Scientist: The target is peroxiredoxin, with this sequence: MVQTGDSAPNISVKDQNDKTFDLYEHAGKSVLLSFHPLAWTEFCAAHMKSLEDNRSVILENNCVPVGISVNFVPYKSAWAQSIGIQETPLLCDFWPQGAVAMKYGIFGDANGFSERANIIVDERQRVVFVKVYPVHSVPDIREIISFLKQ

The starting binder is: MSEEEKKEKDEKKLKKMLKAFKKDIKDMYKMLKNGEMKKKEILNLIKQYHRQMLLATDVDPKVIKKAIDKIRRKVKKKIGL

In silico complex, binder last:
């Protein structure tokens, strides 16, 4: 599992709109990587809506929020529409399955999906925050906002 | 929310999930043709989508299984199994 101080593994995958997200291209901004197990479940929906609902404050603190799960583009797109995600990229770590989650050390081989985690990568592509949450929980976004403001 | 409203909401959600799953399958066929994915991997992914639909809705598991089995049969025919 990645630790604070590590160089962040690169990410280059499609979001729910079939647009490529490349972590390296976001140098100069922090990135909040919010991993969740699967699309369409209530806990995952609440976790992703917390990013969308707080997007303005997160951006004001020079941070770009993104969600990540193993789900594929069409499935993720329909999900994003159904829960009202308009601006927040939902990254598709689909194939090879969970390759991004594996690089971050949070992939569950037996389950075929990632842990629930919030990971912040700073402006120089270093990991500065790592927290894993119970699968049946919704991370409190105020924790992230407080971290970003310090 | 009444029990009838909860049932209708979950059935509508399942319909959306199945529709989106069918679009994912079309992309999987392309990946199979390109050598990016194997036939067994597509079948394993269908099992994962089935499990997800059981977790994400309170729809009767028999209804979900019937819908997934229909899709699995079509996929097997399409990929030559």
């Amino acid at each position: 599992m990645v630790q604070t101080g590590d160089s962040a593994p690169n990410i280059s995958v499609k979001d729910q709109n079939d647009k490529t997200f490349d972590l390296y291209e976001h140098a100069g901004k922090s990135v909040l990587l919010s991993f969740h197990p699967l699309a369409w479940t209530e806990f995952c929906a609440a976790h992703m809506k917390s990013l969308e609902d707080n997007r303005s404050v997160i951006l004001e603190n020079n941070c770009v929020p993104v969600g990540i799960s193993v789900n594929f583009v069409p499935y993720k797109s329909a999900w994003a529409q159904s829960i009202g995600i308009q601006e927040t990229p939902l990254l598709c770590d689909f194939w090879p399955q969970g390759a991004v989650a594996m690089k971050y050390g949070i992939f569950g081989d037996a389950n075929g999906f990632s842990e629930r985690a919030n990971i912040i990568v700073d402006e120089r592509q270093r990991v500065v925050f790592v927290k894993v949450y119970p699968v049946h929980s919704v991370p409190d976004i105020r924790e992230i906002i407080s971290f970003l403001k310090q | 929310m009444s029990e009838e409203e909860k049932k209708e909401k979950d059935e509508k959600k399942l319909k959306k999930m199945l529709k989106a799953f069918k679009k994912d399958i079309k992309d999987m066929y392309k990946m199979l043709k390109n050598g990016e994915m194997k036939k067994k991997e597509i079948l394993n992914l269908i099992k994962q989508y089935h499990r997800q639909m059981l977790l994400a809705t309170d729809v009767d598991p028999k209804v979900i299984k019937k819908a997934i089995d229909k899709i699995r049969r079509k996929v097997k025919k399409k990929i030559g199994l």

Colleague: All structures and binding outcomes here are computed predictions, not measurements.

Scientist: True or false: E3K+L45E in the binder would favor binding.

Colleague: False; predicted binding falls sharply. Position 3 has no steady contact either way. On helix 2, E45 keeps leucine's contact with target F94 and adds a hydrogen bond to target Q97. But binder Q48 loses its own bond to Q97, and packing against target Y75 and T41 thins. Neither replacement can be blamed alone, and the starting binder remains the working design.

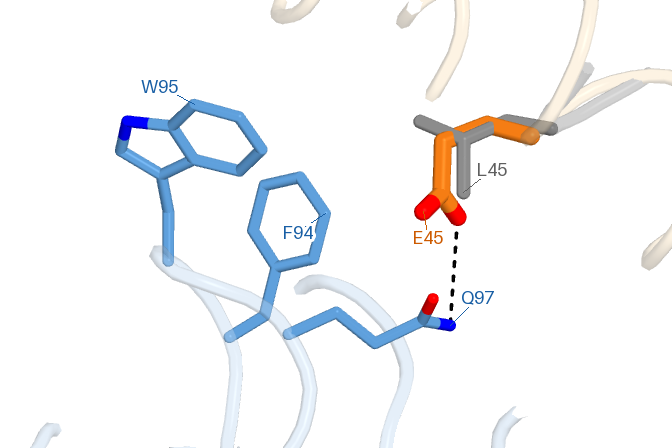
L45E beside target F94, W95 and Q97, with the old side chain gray, the new one orange and target residues blue. Throughout, dashed lines are the polar contacts of just the one model drawn; the discussion ignores those that don't recur across predictions.

Scientist: In what direction, if any, would D24F+M37W+Y49F move binding?

Colleague: Steeply downward, in the prediction. Binder D24 normally lies against target F72, P74 and Y75 and hydrogen-bonds to the Y75 backbone, which a phenylalanine side chain cannot do. That may matter, but this design has no reliable bound structure to inspect.

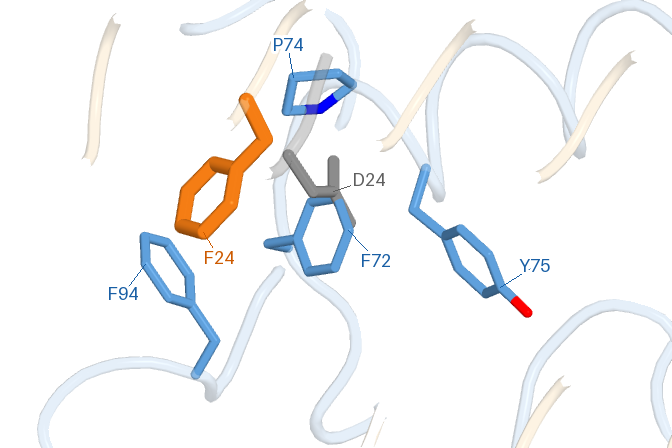
D24F with target F72, P74, Y75 and F94.

Scientist: Suppose K23R+L45I+Y49W were present. Would this be a poorer binder?

Colleague: Yes, a much poorer one is predicted. Binder R23 and I45 retain the contacts with target P74 and F94, respectively, and binder M28 also reaches F94. However, W49 loses the tyrosine's packing against target Y75, perhaps because the larger ring fits badly.

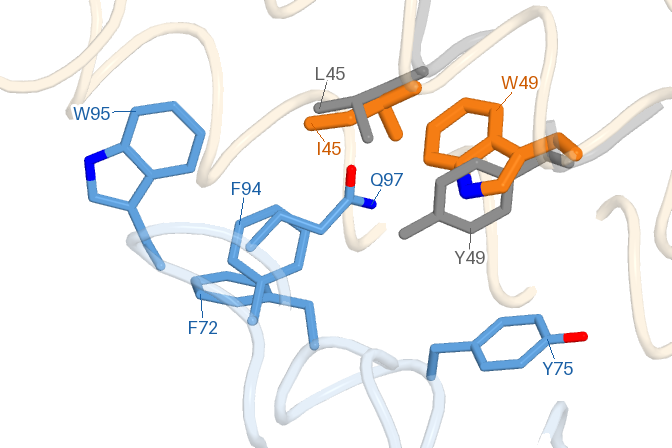
L45I+Y49W with target F72, Y75, F94, W95 and Q97.

Scientist: Say the binder carried K13I+E36F. Gain, loss, or no real change?

Colleague: A predicted loss. On helix 1, I13 still touches target W40 but cannot make lysine's hydrogen bond to its backbone, a plausible cost. Loop position 36 bonds to target W95 through its own backbone, so phenylalanine preserves that link. Contacts also shift elsewhere, blurring the cause.

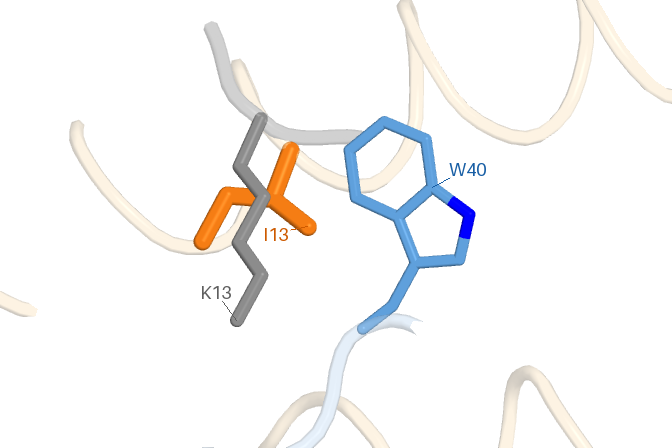
K13I beside target W40.

Scientist: Briefly: K13F+L45N+Q52Y and binding?

Colleague: They are expected to impair it severely. Binder Q52, on helix 2, ordinarily touches target L38 and hydrogen-bonds to target N71. Tyrosine may be too bulky there, but the new placement is too uncertain to separate the three replacements.

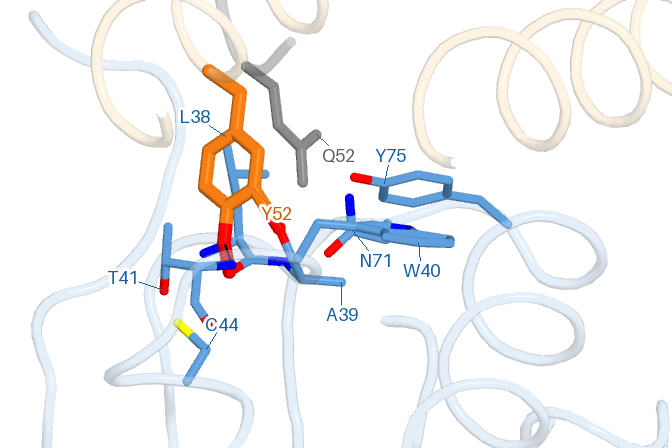
Q52Y with target L38, A39, W40, N71 and Y75.

Scientist: True or false: K13F+A56P would favor binding.

Colleague: False; modelled binding is far weaker, with no dependable bound arrangement. The small binder A56 sits against target W40 and T41. Proline could distort helix 2 there, while F13 would give up lysine's hydrogen bond to the same patch.

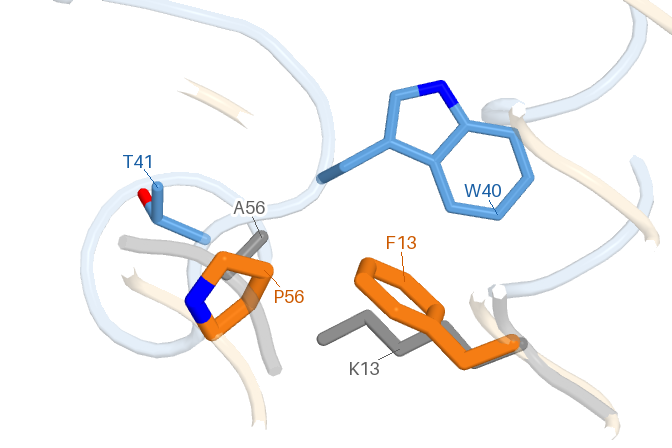
K13F+A56P laid onto the working design's pose, beside target W40 and T41.

Scientist: Which way, if any, would F21V+D24W+E41K move binding?

Colleague: Far downward, as computed. Binder V21 still touches target Y75, and binder K41 keeps target W95 while bonding to Q97. But W24 now lies against target F72 and F94, giving up P74 and the Y75 backbone bond. The added contacts apparently cannot make up for that.

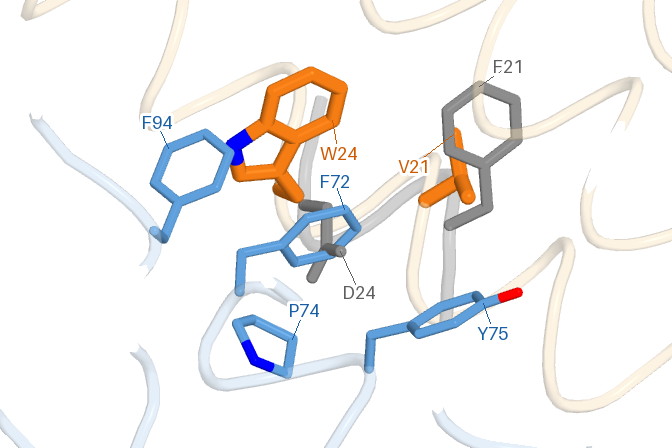
F21V+D24W with target F72, P74, Y75 and F94.

Scientist: Suppose F21D+D24W+Q48N were present. Would binding be poorer?

Colleague: Yes, far poorer by prediction. The replacements put a charge where binder F21 meets the ring of target Y75, remove D24's bonding group, and shorten the side chain that reaches target Q97. Any could hurt; no trustworthy structure emerges to say which.

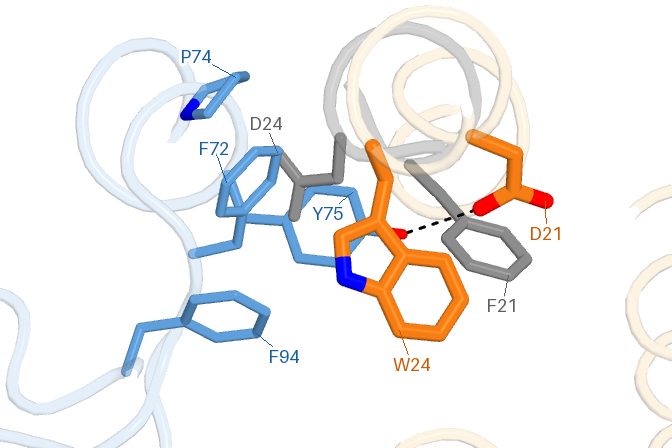
F21D+D24W with target F72, P74, Y75 and F94.

Scientist: Say we introduced F21M+D27I. Gain, loss, or no real change?

Colleague: A predicted gain, so both enter the working design. On helix 1, D27 touches only target F72, whereas I27 touches P74 too. A hydrophobic side chain plausibly suits those nonpolar rings better than a carboxylate. M21 only grazes target Y75, where F21 rests against it, but since the two arrive together, neither gets sole credit.

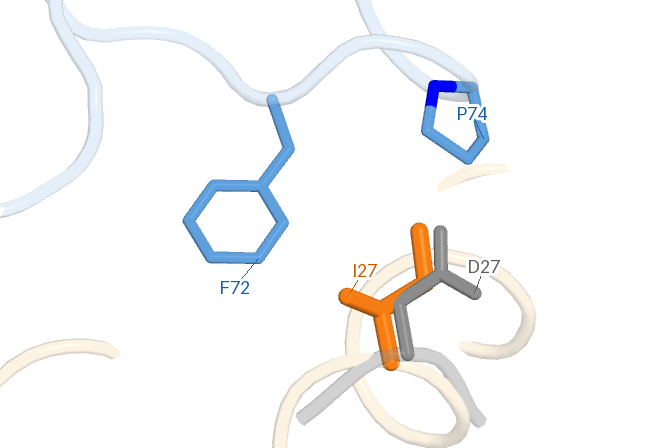
D27I beside target F72 and P74.

Scientist: Briefly: D24I+E41Q and binding?

Colleague: They greatly impair predicted binding. Isoleucine's side chain cannot supply binder D24's hydrogen bond to the backbone of target Y75, and Q41 removes a charge from helix 2 beside target W95. The missing bond is a reasonable suspect, though the modelled complex is too uncertain to confirm it.

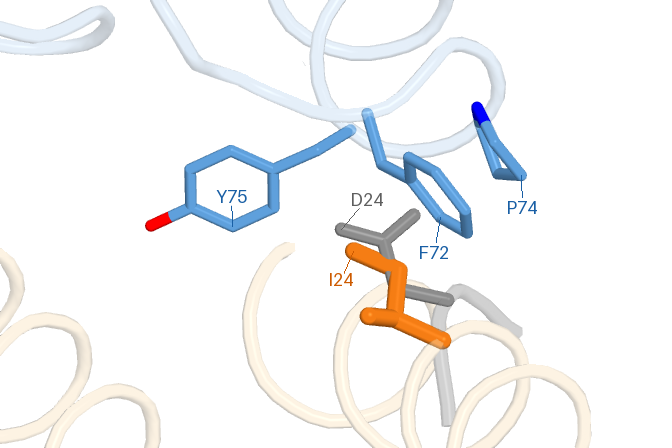
D24I with target F72, P74 and Y75.

Scientist: True or false: relative to the working design, I27S+L45V would favor binding.

Colleague: False; the pair is predicted to disfavor it strongly. Binder S27 keeps target F72 but loses P74, and binder M28 loses F72. V45 nestles against target F94, whereas the working design's L45 only brushes target W95 and Q97. Thinner nonpolar cover around F72 and P74 may explain the drop.

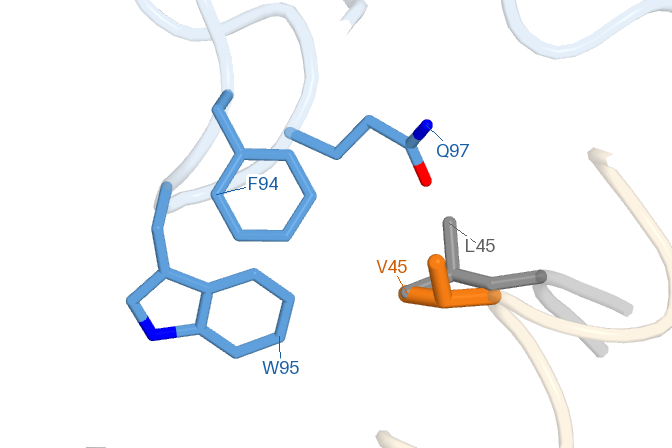
L45V beside target F94, W95 and Q97.

Scientist: In what direction, if any, would L45E+R51K+Q52N move binding?

Colleague: Upward, in the prediction, and all three helix 2 replacements join the working design. E45 lies against target F94 and W95 and hydrogen-bonds to Q97. K51 bonds to the backbone of target N111, which arginine only skims. N52 keeps glutamine's contacts with target L38 and Y75, including the hydrogen bond to Y75, and adds bonds to target N71 and the A39 backbone. The shorter amide seems to fit these polar partners well. Since L45E also appears in an earlier, much poorer design, its value may depend on the accompanying residues.

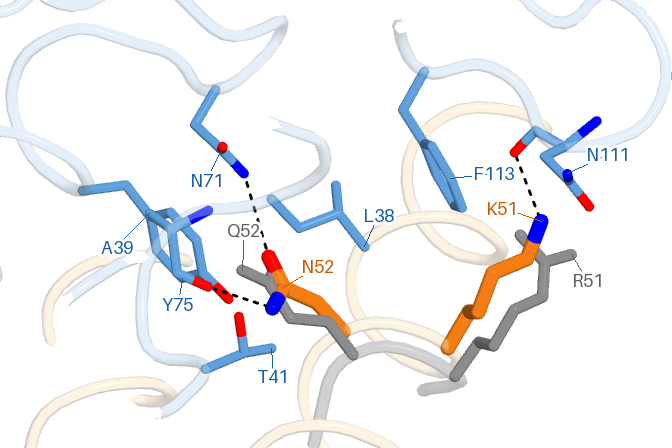
R51K+Q52N with target L38, A39, N71, Y75 and N111.

Scientist: Suppose I27D+K51R+N52Q were present. Would this become a poorer binder?

Colleague: Yes, restoring those starting residues is expected to make it far poorer. Binder D27 loses target P74, Q52 loses the bond to the target A39 backbone, and binder Q48 leaves target L38. R51 keeps the backbone bond to target N111, so the contacts point more toward positions 27 and 52.

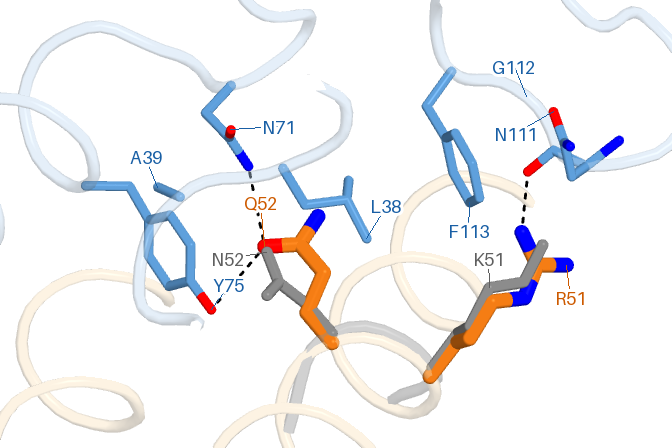
K51R+N52Q with target L38, A39, N71, Y75 and N111.

Scientist: Say the binder carried D24A+Q48E+L55I. Gain, loss, or no real change?

Colleague: A large computed loss. Binder A24 reaches only target P74, surrendering F72 and Y75 along with the backbone bond. E48 loses glutamine's contact with target L38 and its bond to the G112 backbone, and binder E45 lets go of target W95 and Q97. Position 55 hardly meets the target either way, making the other two replacements likelier causes.

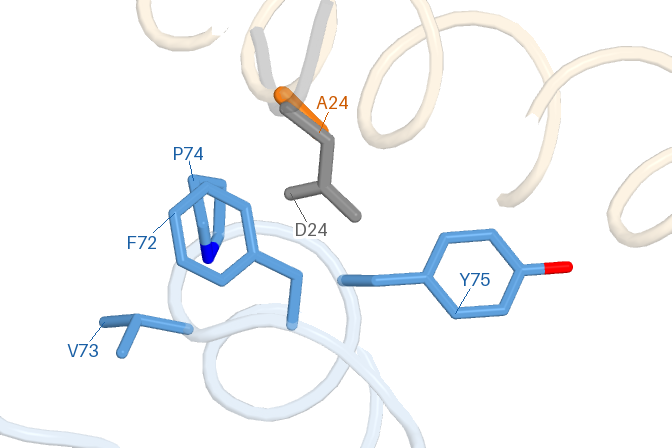
D24A with target F72, V73, P74 and Y75.

Scientist: Briefly: M17L+L55S+A56K and binding?

Colleague: They badly impair modelled binding. Binder M17 spans target W40 and Y75, which a branched leucine might not manage, and a long, charged lysine at 56 could crowd target W40 and T41. Without a reliable bound structure, both remain guesses.

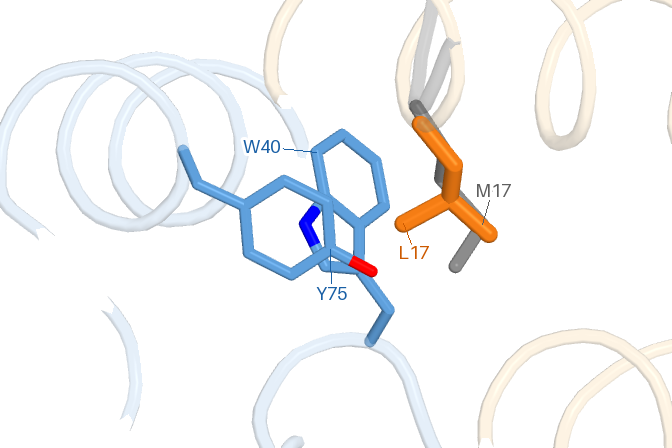
M17L laid onto the working design's pose, beside target W40 and Y75.

Scientist: True or false: M17V+A20Y+K23W would favor binding.

Colleague: False; much weaker binding is predicted. Along helix 1, valine shortens the reach toward target W40 and Y75, while large rings replace A20 against target Y75 and K23 against target P74. Crowding is plausible, but the new contacts cannot be read with confidence.

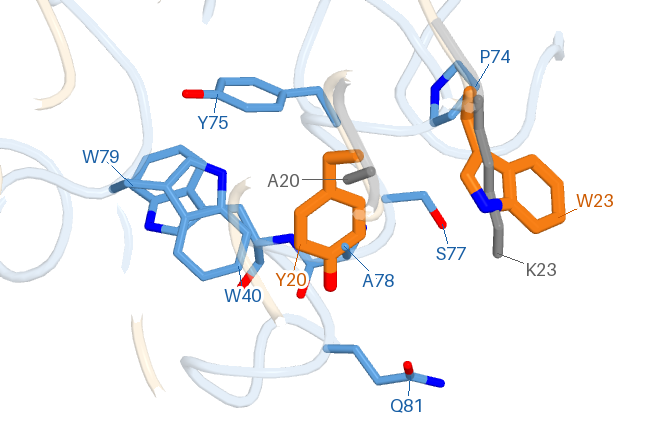
A20Y+K23W laid onto the working design's pose, beside target W40, P74, Y75 and A78.

Scientist: Which design is best overall?

Colleague: The one carrying F21M+D27I+L45E+R51K+Q52N. It is predicted to bind far better than the starting binder, with a confidently modelled interface. Its sequence is: MSEEEKKEKDEKKLKKMLKAMKKDIKIMYKMLKNGEMKKKEILNEIKQYHKNMLLATDVDPKVIKKAIDKIRRKVKKKIGL

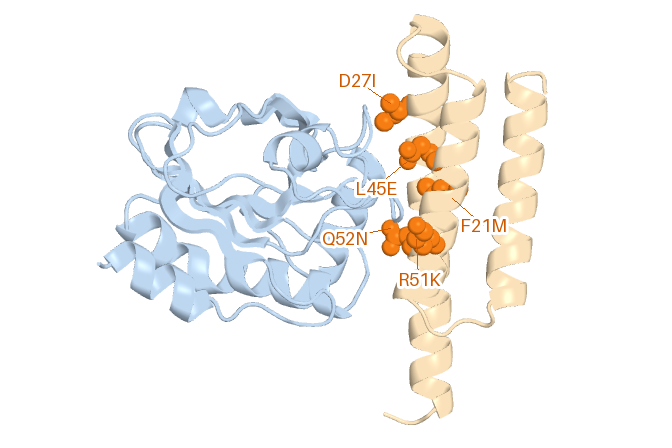
The whole final complex, with the target pale blue, the binder pale orange and the side chains that differ from the start as orange spheres.

Scientist: What does this target want from a binder?

Colleague: The predictions favor nonpolar cover for its exposed rings, combined with well-placed hydrogen bonds. On helix 1, binder M17 covers target W40 and Y75, and I27 covers target F72 and P74. Binder M28, M31 and the loop's M37 gather around target F94 and W95. Aspartate at binder position 24 and lysine at 13 supply bonds to the target backbone at Y75 and W40, respectively.

On helix 2, they favor polar side chains of suitable reach: binder E45 for target Q97, Q48 for target G112, K51 for target N111, and N52 for target A39, N71 and Y75. Binder Y49 adds a ring against target Y75.

They also favor keeping alanine at binder positions 20 and 56, and avoiding hydrophobic replacements at 13 or 24, small polar residues at 27, and bulkier rings at 49 or 52. Every design combines replacements, so these preferences for single positions remain inferences.